The target is the glycine cleavage system H protein from Pseudomonadota.

Target sequence: MSEIPSELRYSESHEWISQEDEGVVRVGITDHAQAQLGDLVFVELPEPGTTFAQGDACAVVESVKAASDIYCPVSGEIVEVNESLIDSPETVNNDPYSDGWLFSVKLEDADELEGLMDHEAYQEHIDE

Starting minibinder: SYMWNVAVHFVEFIILLMRINGMESAVRRLEAERRILVSRGGRLFKEDLRRILRVVKEILREARGEEYAHLRRALERFIRKIEKRLREN

A model of the two together, with the target as the first chain:
């Protein structure tokens, strides 16, 4: 049921991380997370230029039944947000690992990536 | 503009939650503000935000009880975002 791409990194709070350019990553929520939330109707994205520490709440995804805080999986500065999600939040449900990305971060500390789960560890995490 | 679009969709989201909760009077009040906001065609005016803030605060006071918990949290977040925006410009 849940797809977990092998090339991504994962947080315990169900964020995925994709390395894009040197020092920049994209962040989204996993297929597991979107399935638990159900159809999203609103996404609250961070402002570009804002700095977050690893573990800070930085975005909110909303369904009619629940909100979920999104925690920044790495420390850094927001450089881009997926503005299309304002009009089409369901893209997160339909394509969580590609068009459903939320924001990108310019890394403050690349070593933080080493503490994140790979796909096998994340699979074990959600099977518990 | 981006912030105008965010405001429109946030208002629409709050209206959706209020409809689900059967708050028809609150829906009508915020819907009136949504129509004004949309009519601005991409420009976000502080006076519109001040009116919306007043309406949303009134609705927050009306949304009592556990059944409104999700709506209350959404309203509180919207209020904080509006207040921050009013301080910036």
């Amino acid at each position: 049921m849940s797809e977990i791409p092998s090339e991504l990194r994962y947080s315990e709070s169900h964020e995925w991380i994709s390395q894009e350019d040197e020092g920049v990553v994209r962040v989204g929520i996993t297929d597991h997370a979107q399935a638990q939330l159900g159809d999203l109707v609103f996404v609250e994205l961070p402002e570009p230029g804002t700095t977050f520490a690893q573990g800070d709440a930085c975005a909110v995804v909303e369904s009619v039944k629940a909100a979920s805080d999104i925690y920044c999986p790495v420390s850094g500065e927001i450089v881009e947000v997926n503005e299309s999600l304002i009009d089409s939040p369901e893209t997160v449900n339909n394509d969580p690992y590609s068009d459903g990305w939320l924001f990108s971060v310019k890394l403050e500390d690349a070593d933080e990536l080493e503490g994140l789960m790979d796909h096998e560890a994340y699979q074990e995490h959600i099977d518990e | 503009s981006y912030m105008w679009n965010v405001a429109v969709h946030f208002v629409e989201f709050i209206i959706l939650l209020m409809r689900i909760n059967g708050m028809e009077s609150a829906v009508r009040r915020l819907e009136a503000e949504r129509r004004i906001l949309v009519s601005r065609g991409g420009r976000l005016f502080k006076e519109d935000l001040r009116r919306i803030l007043r309406v949303v605060k009134e609705i927050l006071r009306e949304a009592r009880g556990e059944e409104y918990a999700h709506l209350r949290r959404a309203l509180e977040r919207f209020i904080r975002k509006i207040e921050k925006r009013l301080r910036e410009n």

Every structure here is predicted, and every outcome is inferred from those predictions rather than measured.

The first mutant of the binder has leucine in place of Val6, lysine in place of Phe13, tyrosine in place of Leu16 and tryptophan in place of Leu17, all in helix 1. Between them, the original residues cover target Val41, Phe42, Glu62, Val64 and Ile86. The set is predicted to be strongly deleterious relative to the starting design. No reliable pose emerges; added charge and bulk may both fit poorly on this largely nonpolar surface.

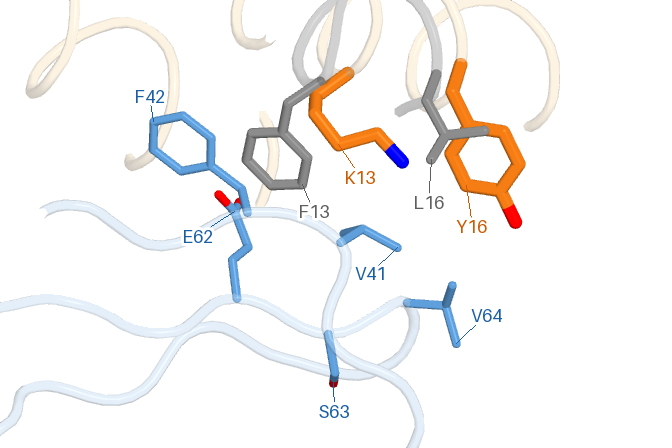
Lysine in place of Phe13 and tyrosine in place of Leu16, with old side chains gray, new ones orange, and target Val41, Phe42, Glu62 and Val64 blue. Each close-up shows one of several predicted models, with close polar atoms joined by dashes; the description keeps to bonds found in a majority of the models.

Again from the starting design, a mutant puts arginine in place of Asn5, tyrosine in place of Phe10, glutamine in place of His70 and phenylalanine in place of Lys81. In helix 1, Asn5 hydrogen-bonds to target Asp87 and Phe10 rests on target Phe42; in helix 4, His70 engages target Glu62 and the Val64–Ala66 loop, while Lys81 pairs with target Glu44. The predicted effect is severely deleterious. The binder docks differently, with Arg5 at target Asp39, Tyr10 against target Val41 and Val64, and neither helix 4 replacement holding a steady contact.

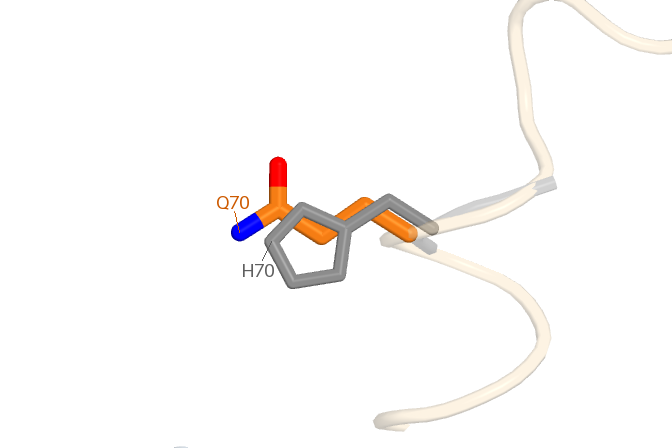
Glutamine in place of His70, with the earlier binder superimposed on the mutant's pose and no target residue near enough to draw.

Next come leucine in place of Phe10, which touches target Phe42, and tryptophan in place of Arg77, a helix 4 residue that lies on target Val60 and forms salt bridges with target Glu44 and Glu62. This pair is predicted to be highly deleterious. The complex cannot be modelled with confidence. Losing the charge between the glutamates is a plausible cause, though the leucine may contribute.

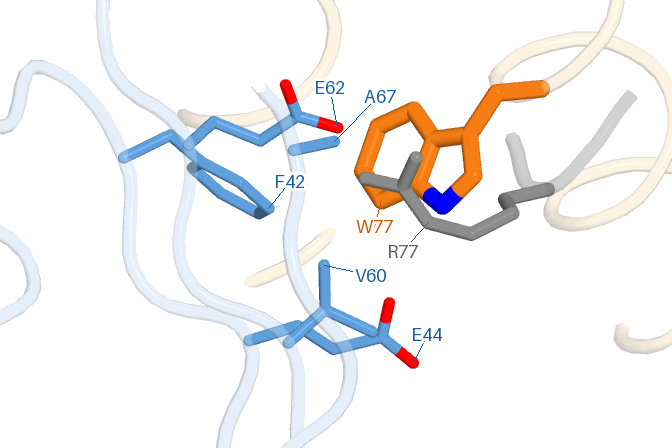
Tryptophan in place of Arg77, with target Phe42, Glu44, Val60 and Glu62.

A single substitution puts asparagine in place of Tyr2, whose ring sits against target Glu83 and Ile86 at the start of binder helix 1. It is predicted to be strongly deleterious. Asn2 only grazes those residues, suggesting that a short polar side chain cannot cover this target helix as the ring does.

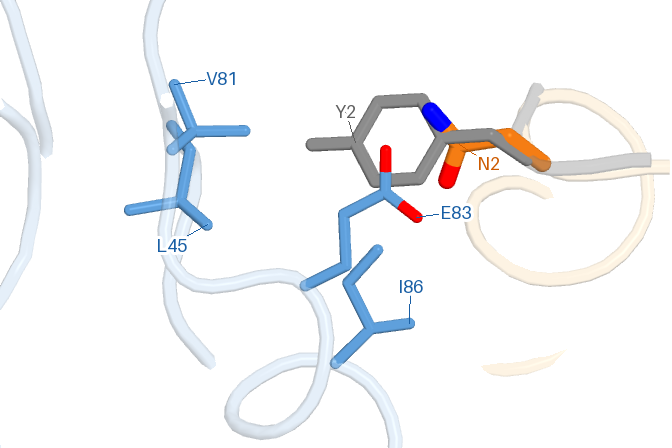
Asparagine in place of Tyr2, with target Leu45, Val81, Glu83 and Ile86.

Methionine in place of Arg77 changes only the binder residue that bridges target Glu44 and Glu62 over Val60. The prediction is sharply deleterious, with no dependable pose. Methionine is long and flexible but uncharged, so nonpolar contact alone seems insufficient between these carboxylates.

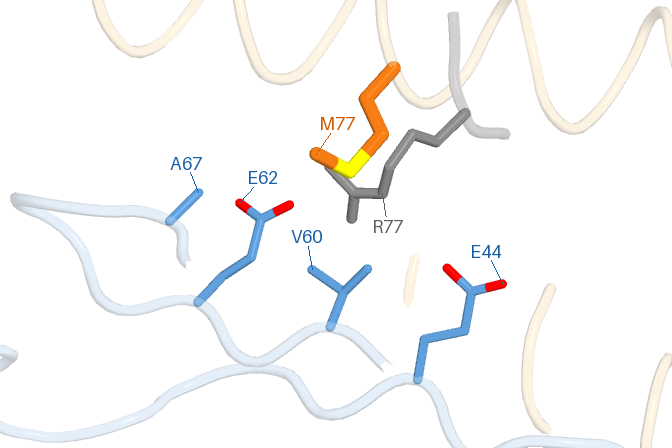
Methionine in place of Arg77, with target Glu44, Val60, Glu62 and Ala67.

In helix 1, a mutant has arginine in place of His9. The histidine lies against target Phe42 and Ile86, hydrogen-bonding to the Ile86 backbone and to neighbouring Asp87. The substitution is predicted to be beneficial, and this mutant becomes the current lead. Arg9 keeps the packing and forms a salt bridge with target Asp87. Its long stem and full positive charge probably suit this junction of nonpolar and acidic surface well enough to outweigh the lost backbone bond.

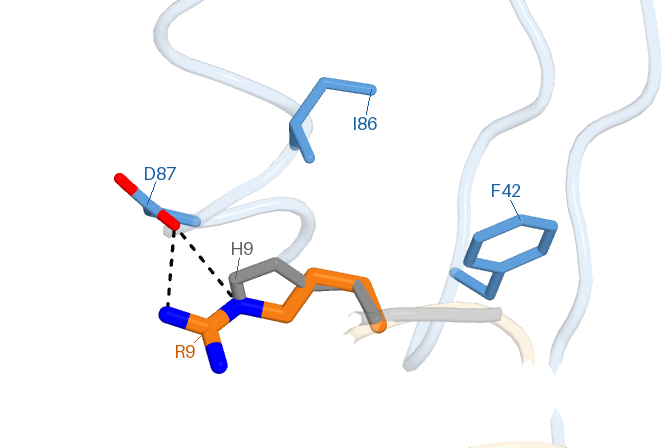
Arginine in place of His9, with target Phe42, Ile86 and Asp87.

The current lead then receives arginine in place of Asn5, which hydrogen-bonds to target Asp87, and arginine in place of His70, which now hydrogen-bonds to target Glu62 and touches target Ala66. Together they are predicted to be beneficial, and both are carried forward. Arg5 forms a salt bridge with target Asp87 and a hydrogen bond to the target's Glu83 backbone. Arg70 pairs with target Glu62 and bonds to the backbone of target Ser63, Val64 and Ala66. These polar gains appear to outweigh the loss of binder Leu16 and Ile20 packing against target Val64, although neither arginine can be credited separately.

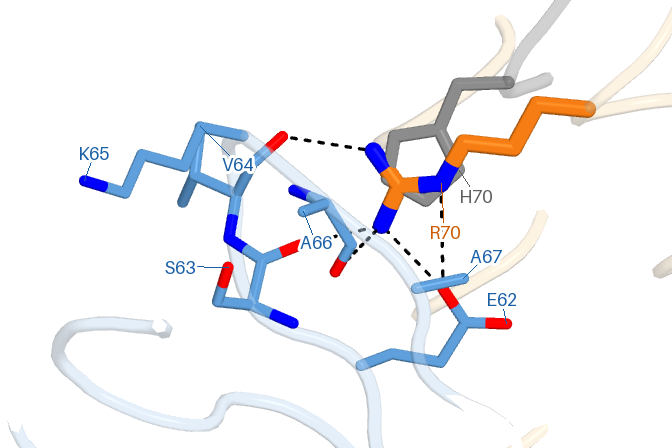
Arginine in place of His70, with target Glu62 through Ala67.

The next mutant has valine in place of Phe10 and tyrosine in place of Phe13. In the current lead, Phe10 meets target Phe42 and Glu44, while Phe13 covers target Val41, Phe42 and Glu62. The combination is predicted to be severely deleterious. Val10 keeps only the Phe42 contact, whereas Tyr13 retains its packing and adds a hydrogen bond to target Glu62. Reduced coverage or the cost of burying a hydroxyl could be responsible; the added bond does not compensate.

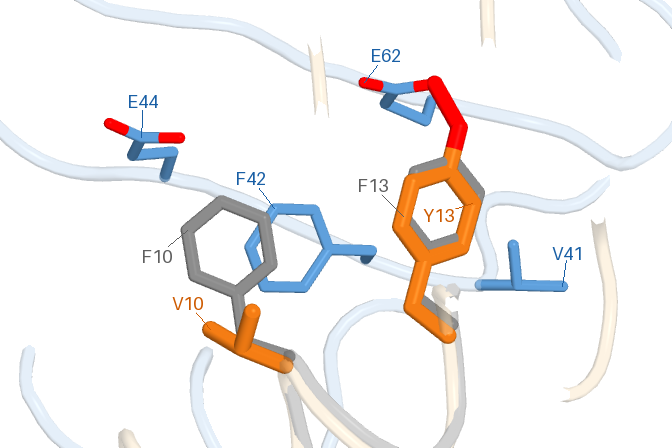
Valine in place of Phe10 and tyrosine in place of Phe13, with target Val41, Phe42, Glu44 and Glu62.

Another mutant combines glutamine in place of Arg5, tryptophan in place of Phe13, glycine in place of Arg70 and glutamate in place of Lys81. The arginines pair with target Asp87 and Glu62, Phe13 sits over target Val41 and Phe42, and Lys81 touches target Glu44. The result is predicted to be highly deleterious, and the binder's placement is uncertain. Removing positive charge while adding a carboxylate probably works against this acidic surface, and the larger ring may also interfere.

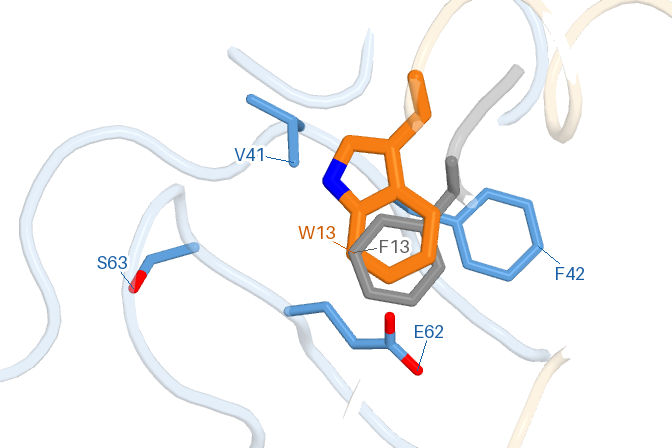
Tryptophan in place of Phe13, with target Val41, Phe42, Glu62 and Ser63.

Asparagine in place of Tyr2 and asparagine in place of Phe13 alter the binder rings that rest on target Ile86 and Phe42, respectively. This mutant is predicted to be strongly deleterious. It yields no trustworthy pose, consistent with the earlier Asn2 result and with small amides being poor partners for hydrophobic patches.

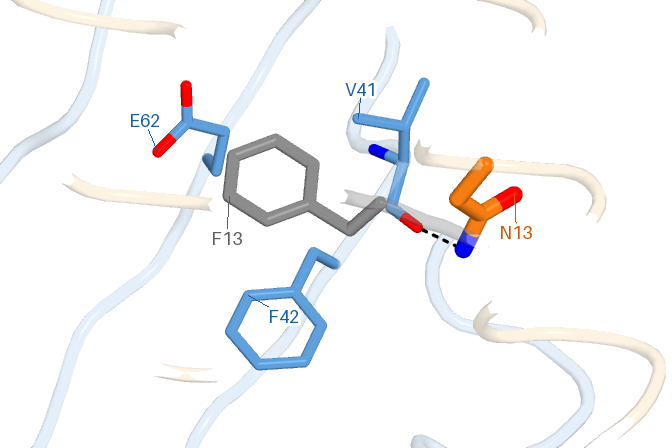
Asparagine in place of Phe13, with target Val41, Phe42 and Glu62.

Arginine in place of Tyr2, the ring against target Glu83 and Ile86, comes with leucine in place of Arg77, the partner of target Glu44 and Glu62. The predicted effect is sharply deleterious, and no clear binding mode results. Leucine, like methionine, cannot form the salt bridges, which may suffice to explain the outcome; the effect of Arg2 itself is unresolved.

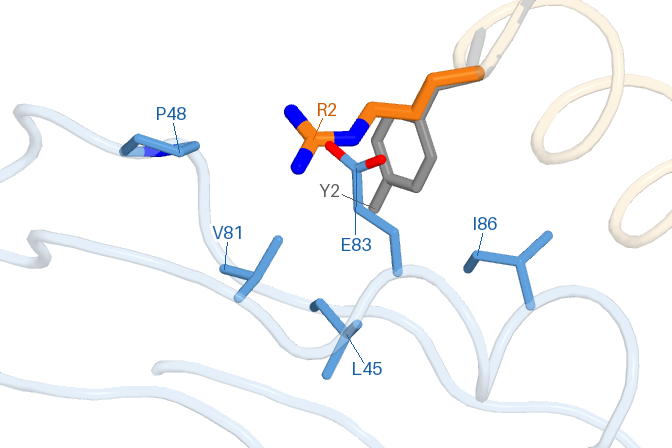
Arginine in place of Tyr2, superimposed on the current lead's pose, with target Leu45, Pro48, Val81, Glu83 and Ile86.

Methionine in place of Phe13 changes just the ring over target Val41, Phe42 and Glu62. It is predicted to be severely deleterious. Met13 touches the same residues, while binder Arg5 gains contacts with target Glu83 and Ile86 and binder Phe10 loses target Glu44. These shifts hardly explain so large a drop; perhaps the site favors phenylalanine's rigid, flat shape.

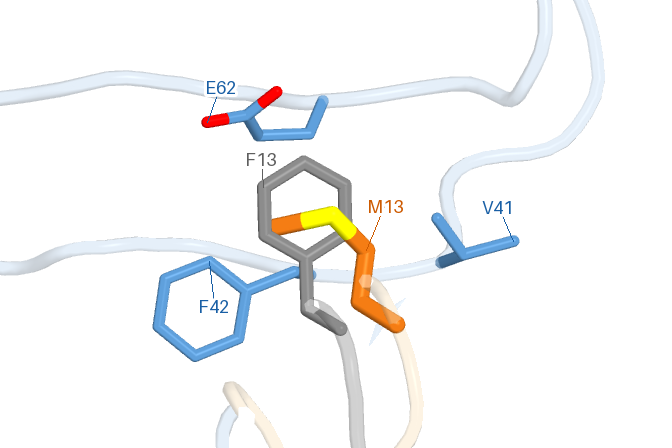
Methionine in place of Phe13, with target Val41, Phe42 and Glu62.

The following mutant has isoleucine in place of Val6, which sits against target Ile86, and histidine in place of Arg70, which holds target Glu62 and the adjoining loop backbone. The pair is predicted to be highly deleterious. Ile6 scarcely reaches target Ile86 despite its greater size. His70 hydrogen-bonds to target Glu62 and lies against the loop, but lacks the salt bridge and backbone bonds. Binder Phe10 also loses target Glu44, and new contacts from binder Tyr2 and Arg5 apparently do not make up the difference.

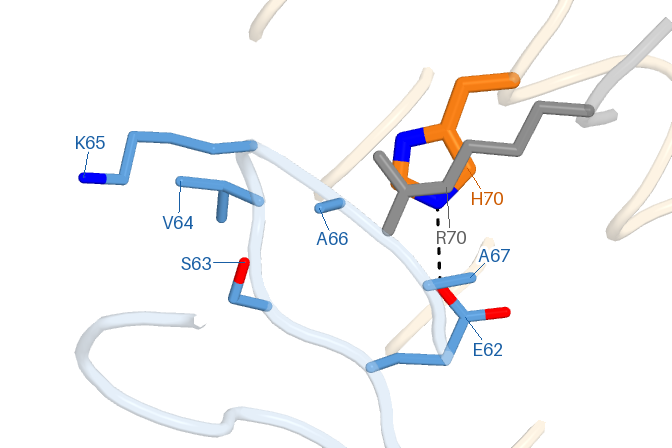
Histidine in place of Arg70, with target Glu62 through Ala67.

Histidine in place of Arg70 appears again, now with arginine in place of Ser39, arginine in place of Leu44 and phenylalanine in place of Lys81. Binder Ser39, in helix 2, and Leu44, in a loop, make no consistent target contact, while Lys81 touches target Glu44. This mutant is predicted to be neutral, and the current lead stays. His70 contacts target Glu62 and Ala66, the other replacements have no steady partner, and binder Leu16 and Ile20 regain target Val64. The comparison casts suspicion on Ile6 in the previous mutant, although the accompanying substitutions here could be masking a cost of histidine.

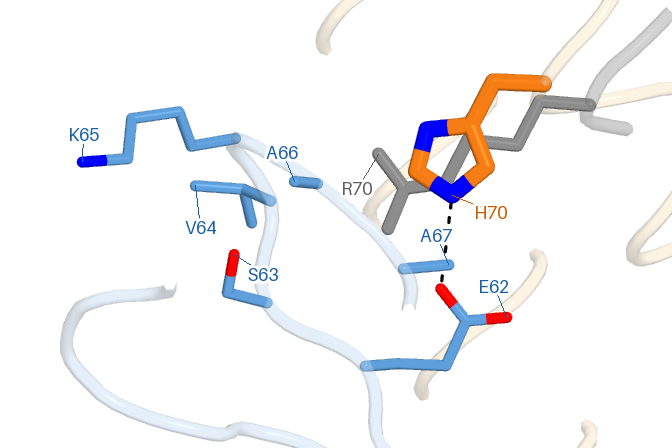
Histidine in place of Arg70, beside target Glu62, Ser63, Val64, Lys65 and Ala66.

Leucine in place of Phe10, which lies against target Phe42 and Glu44, is paired with alanine in place of Arg70, the partner of target Glu62 and the nearby loop. The pair is predicted to be strongly deleterious, and the pose is unresolved. Alanine can make none of the arginine's side-chain bonds, and leucine may cover less surface than the ring; either loss could be responsible.

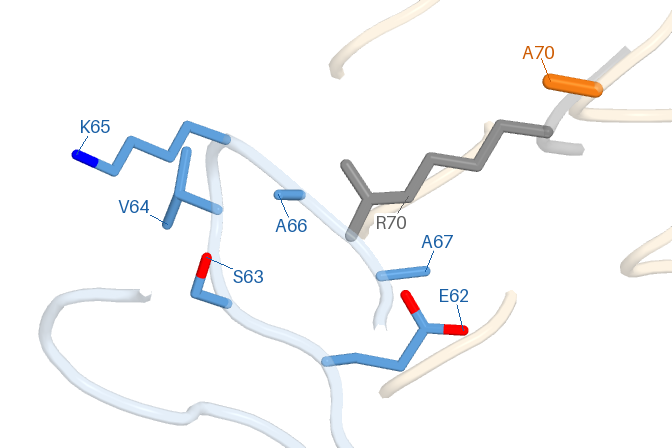
Alanine in place of Arg70, superimposed on the current lead's pose, with target Glu62 through Ala67.

A further mutant carries valine in place of Ile20, arginine in place of Ala32, tyrosine in place of Arg34 and phenylalanine in place of Lys81. Ile20, in helix 1, only brushes target Val64; Ala32 and Arg34, in helix 2, have no regular target contact; Lys81 rests on target Glu44. The set is predicted to be beneficial and becomes part of the current lead. None of the new residues steadily touches the target, so their contacts do not explain the gain. An effect on the binder's own fold is possible.

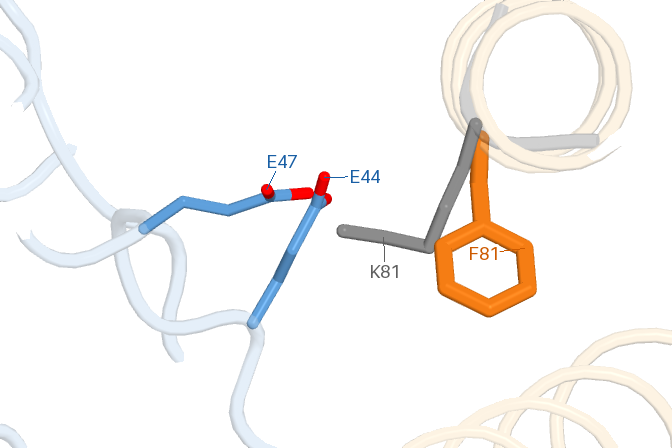
Phenylalanine in place of Lys81, with target Glu44 and Glu47.

The current lead next receives methionine in place of Arg9, lysine in place of Phe13, and tyrosine in place of both Arg70 and Arg77. The arginines form salt bridges with target Asp87, Glu62 and Glu44, while Phe13 covers target Val41, Phe42 and Glu62. This mutant is predicted to be severely deleterious, and no convincing complex emerges. Lost charge pairs and a lysine over nonpolar surface are likely causes, though their effects cannot be separated.

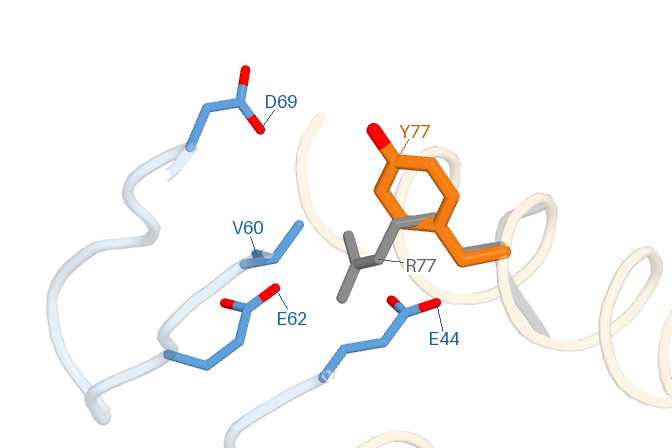
Tyrosine in place of Arg77, superimposed on the current lead's pose, with target Glu44, Val60, Glu62 and Asp69.

The best design overall carries Arg5, Arg9, Val20, Arg32, Tyr34, Arg70 and Phe81. It is predicted to be far better than the starting design, and its interface is modelled with confidence.

Final minibinder: SYMWRVAVRFVEFIILLMRVNGMESAVRRLEREYRILVSRGGRLFKEDLRRILRVVKEILREARGEEYARLRRALERFIRFIEKRLREN

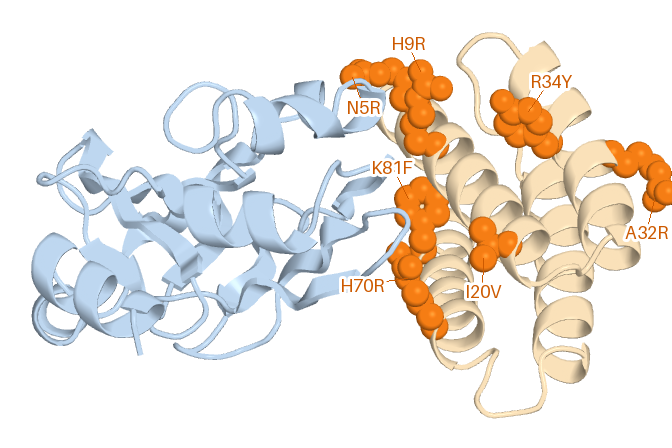
The whole final complex, with the target pale blue, the binder pale orange, and side chains that differ from the start as orange spheres.

The predictions favor a binder that covers this target's nonpolar patch and meets the surrounding acids with arginines. In binder helix 1, that means Tyr2 and a compact Val6 against target Ile86, phenylalanines at positions 10 and 13 over target Phe42, and Arg5 and Arg9 reaching target Asp87. In helix 4, Arg77 bridges target Glu44 and Glu62, while Arg70 holds Glu62 and the adjoining loop backbone, although histidine is tolerated there in one combination. Binder Lys84 and Arg85 pair with target Glu47 but remain untested, and the contact from binder position 81 appears dispensable. The clearest things to avoid are an uncharged residue at binder position 77, a short polar one at position 2, and replacing Phe13, even with another hydrophobic side chain.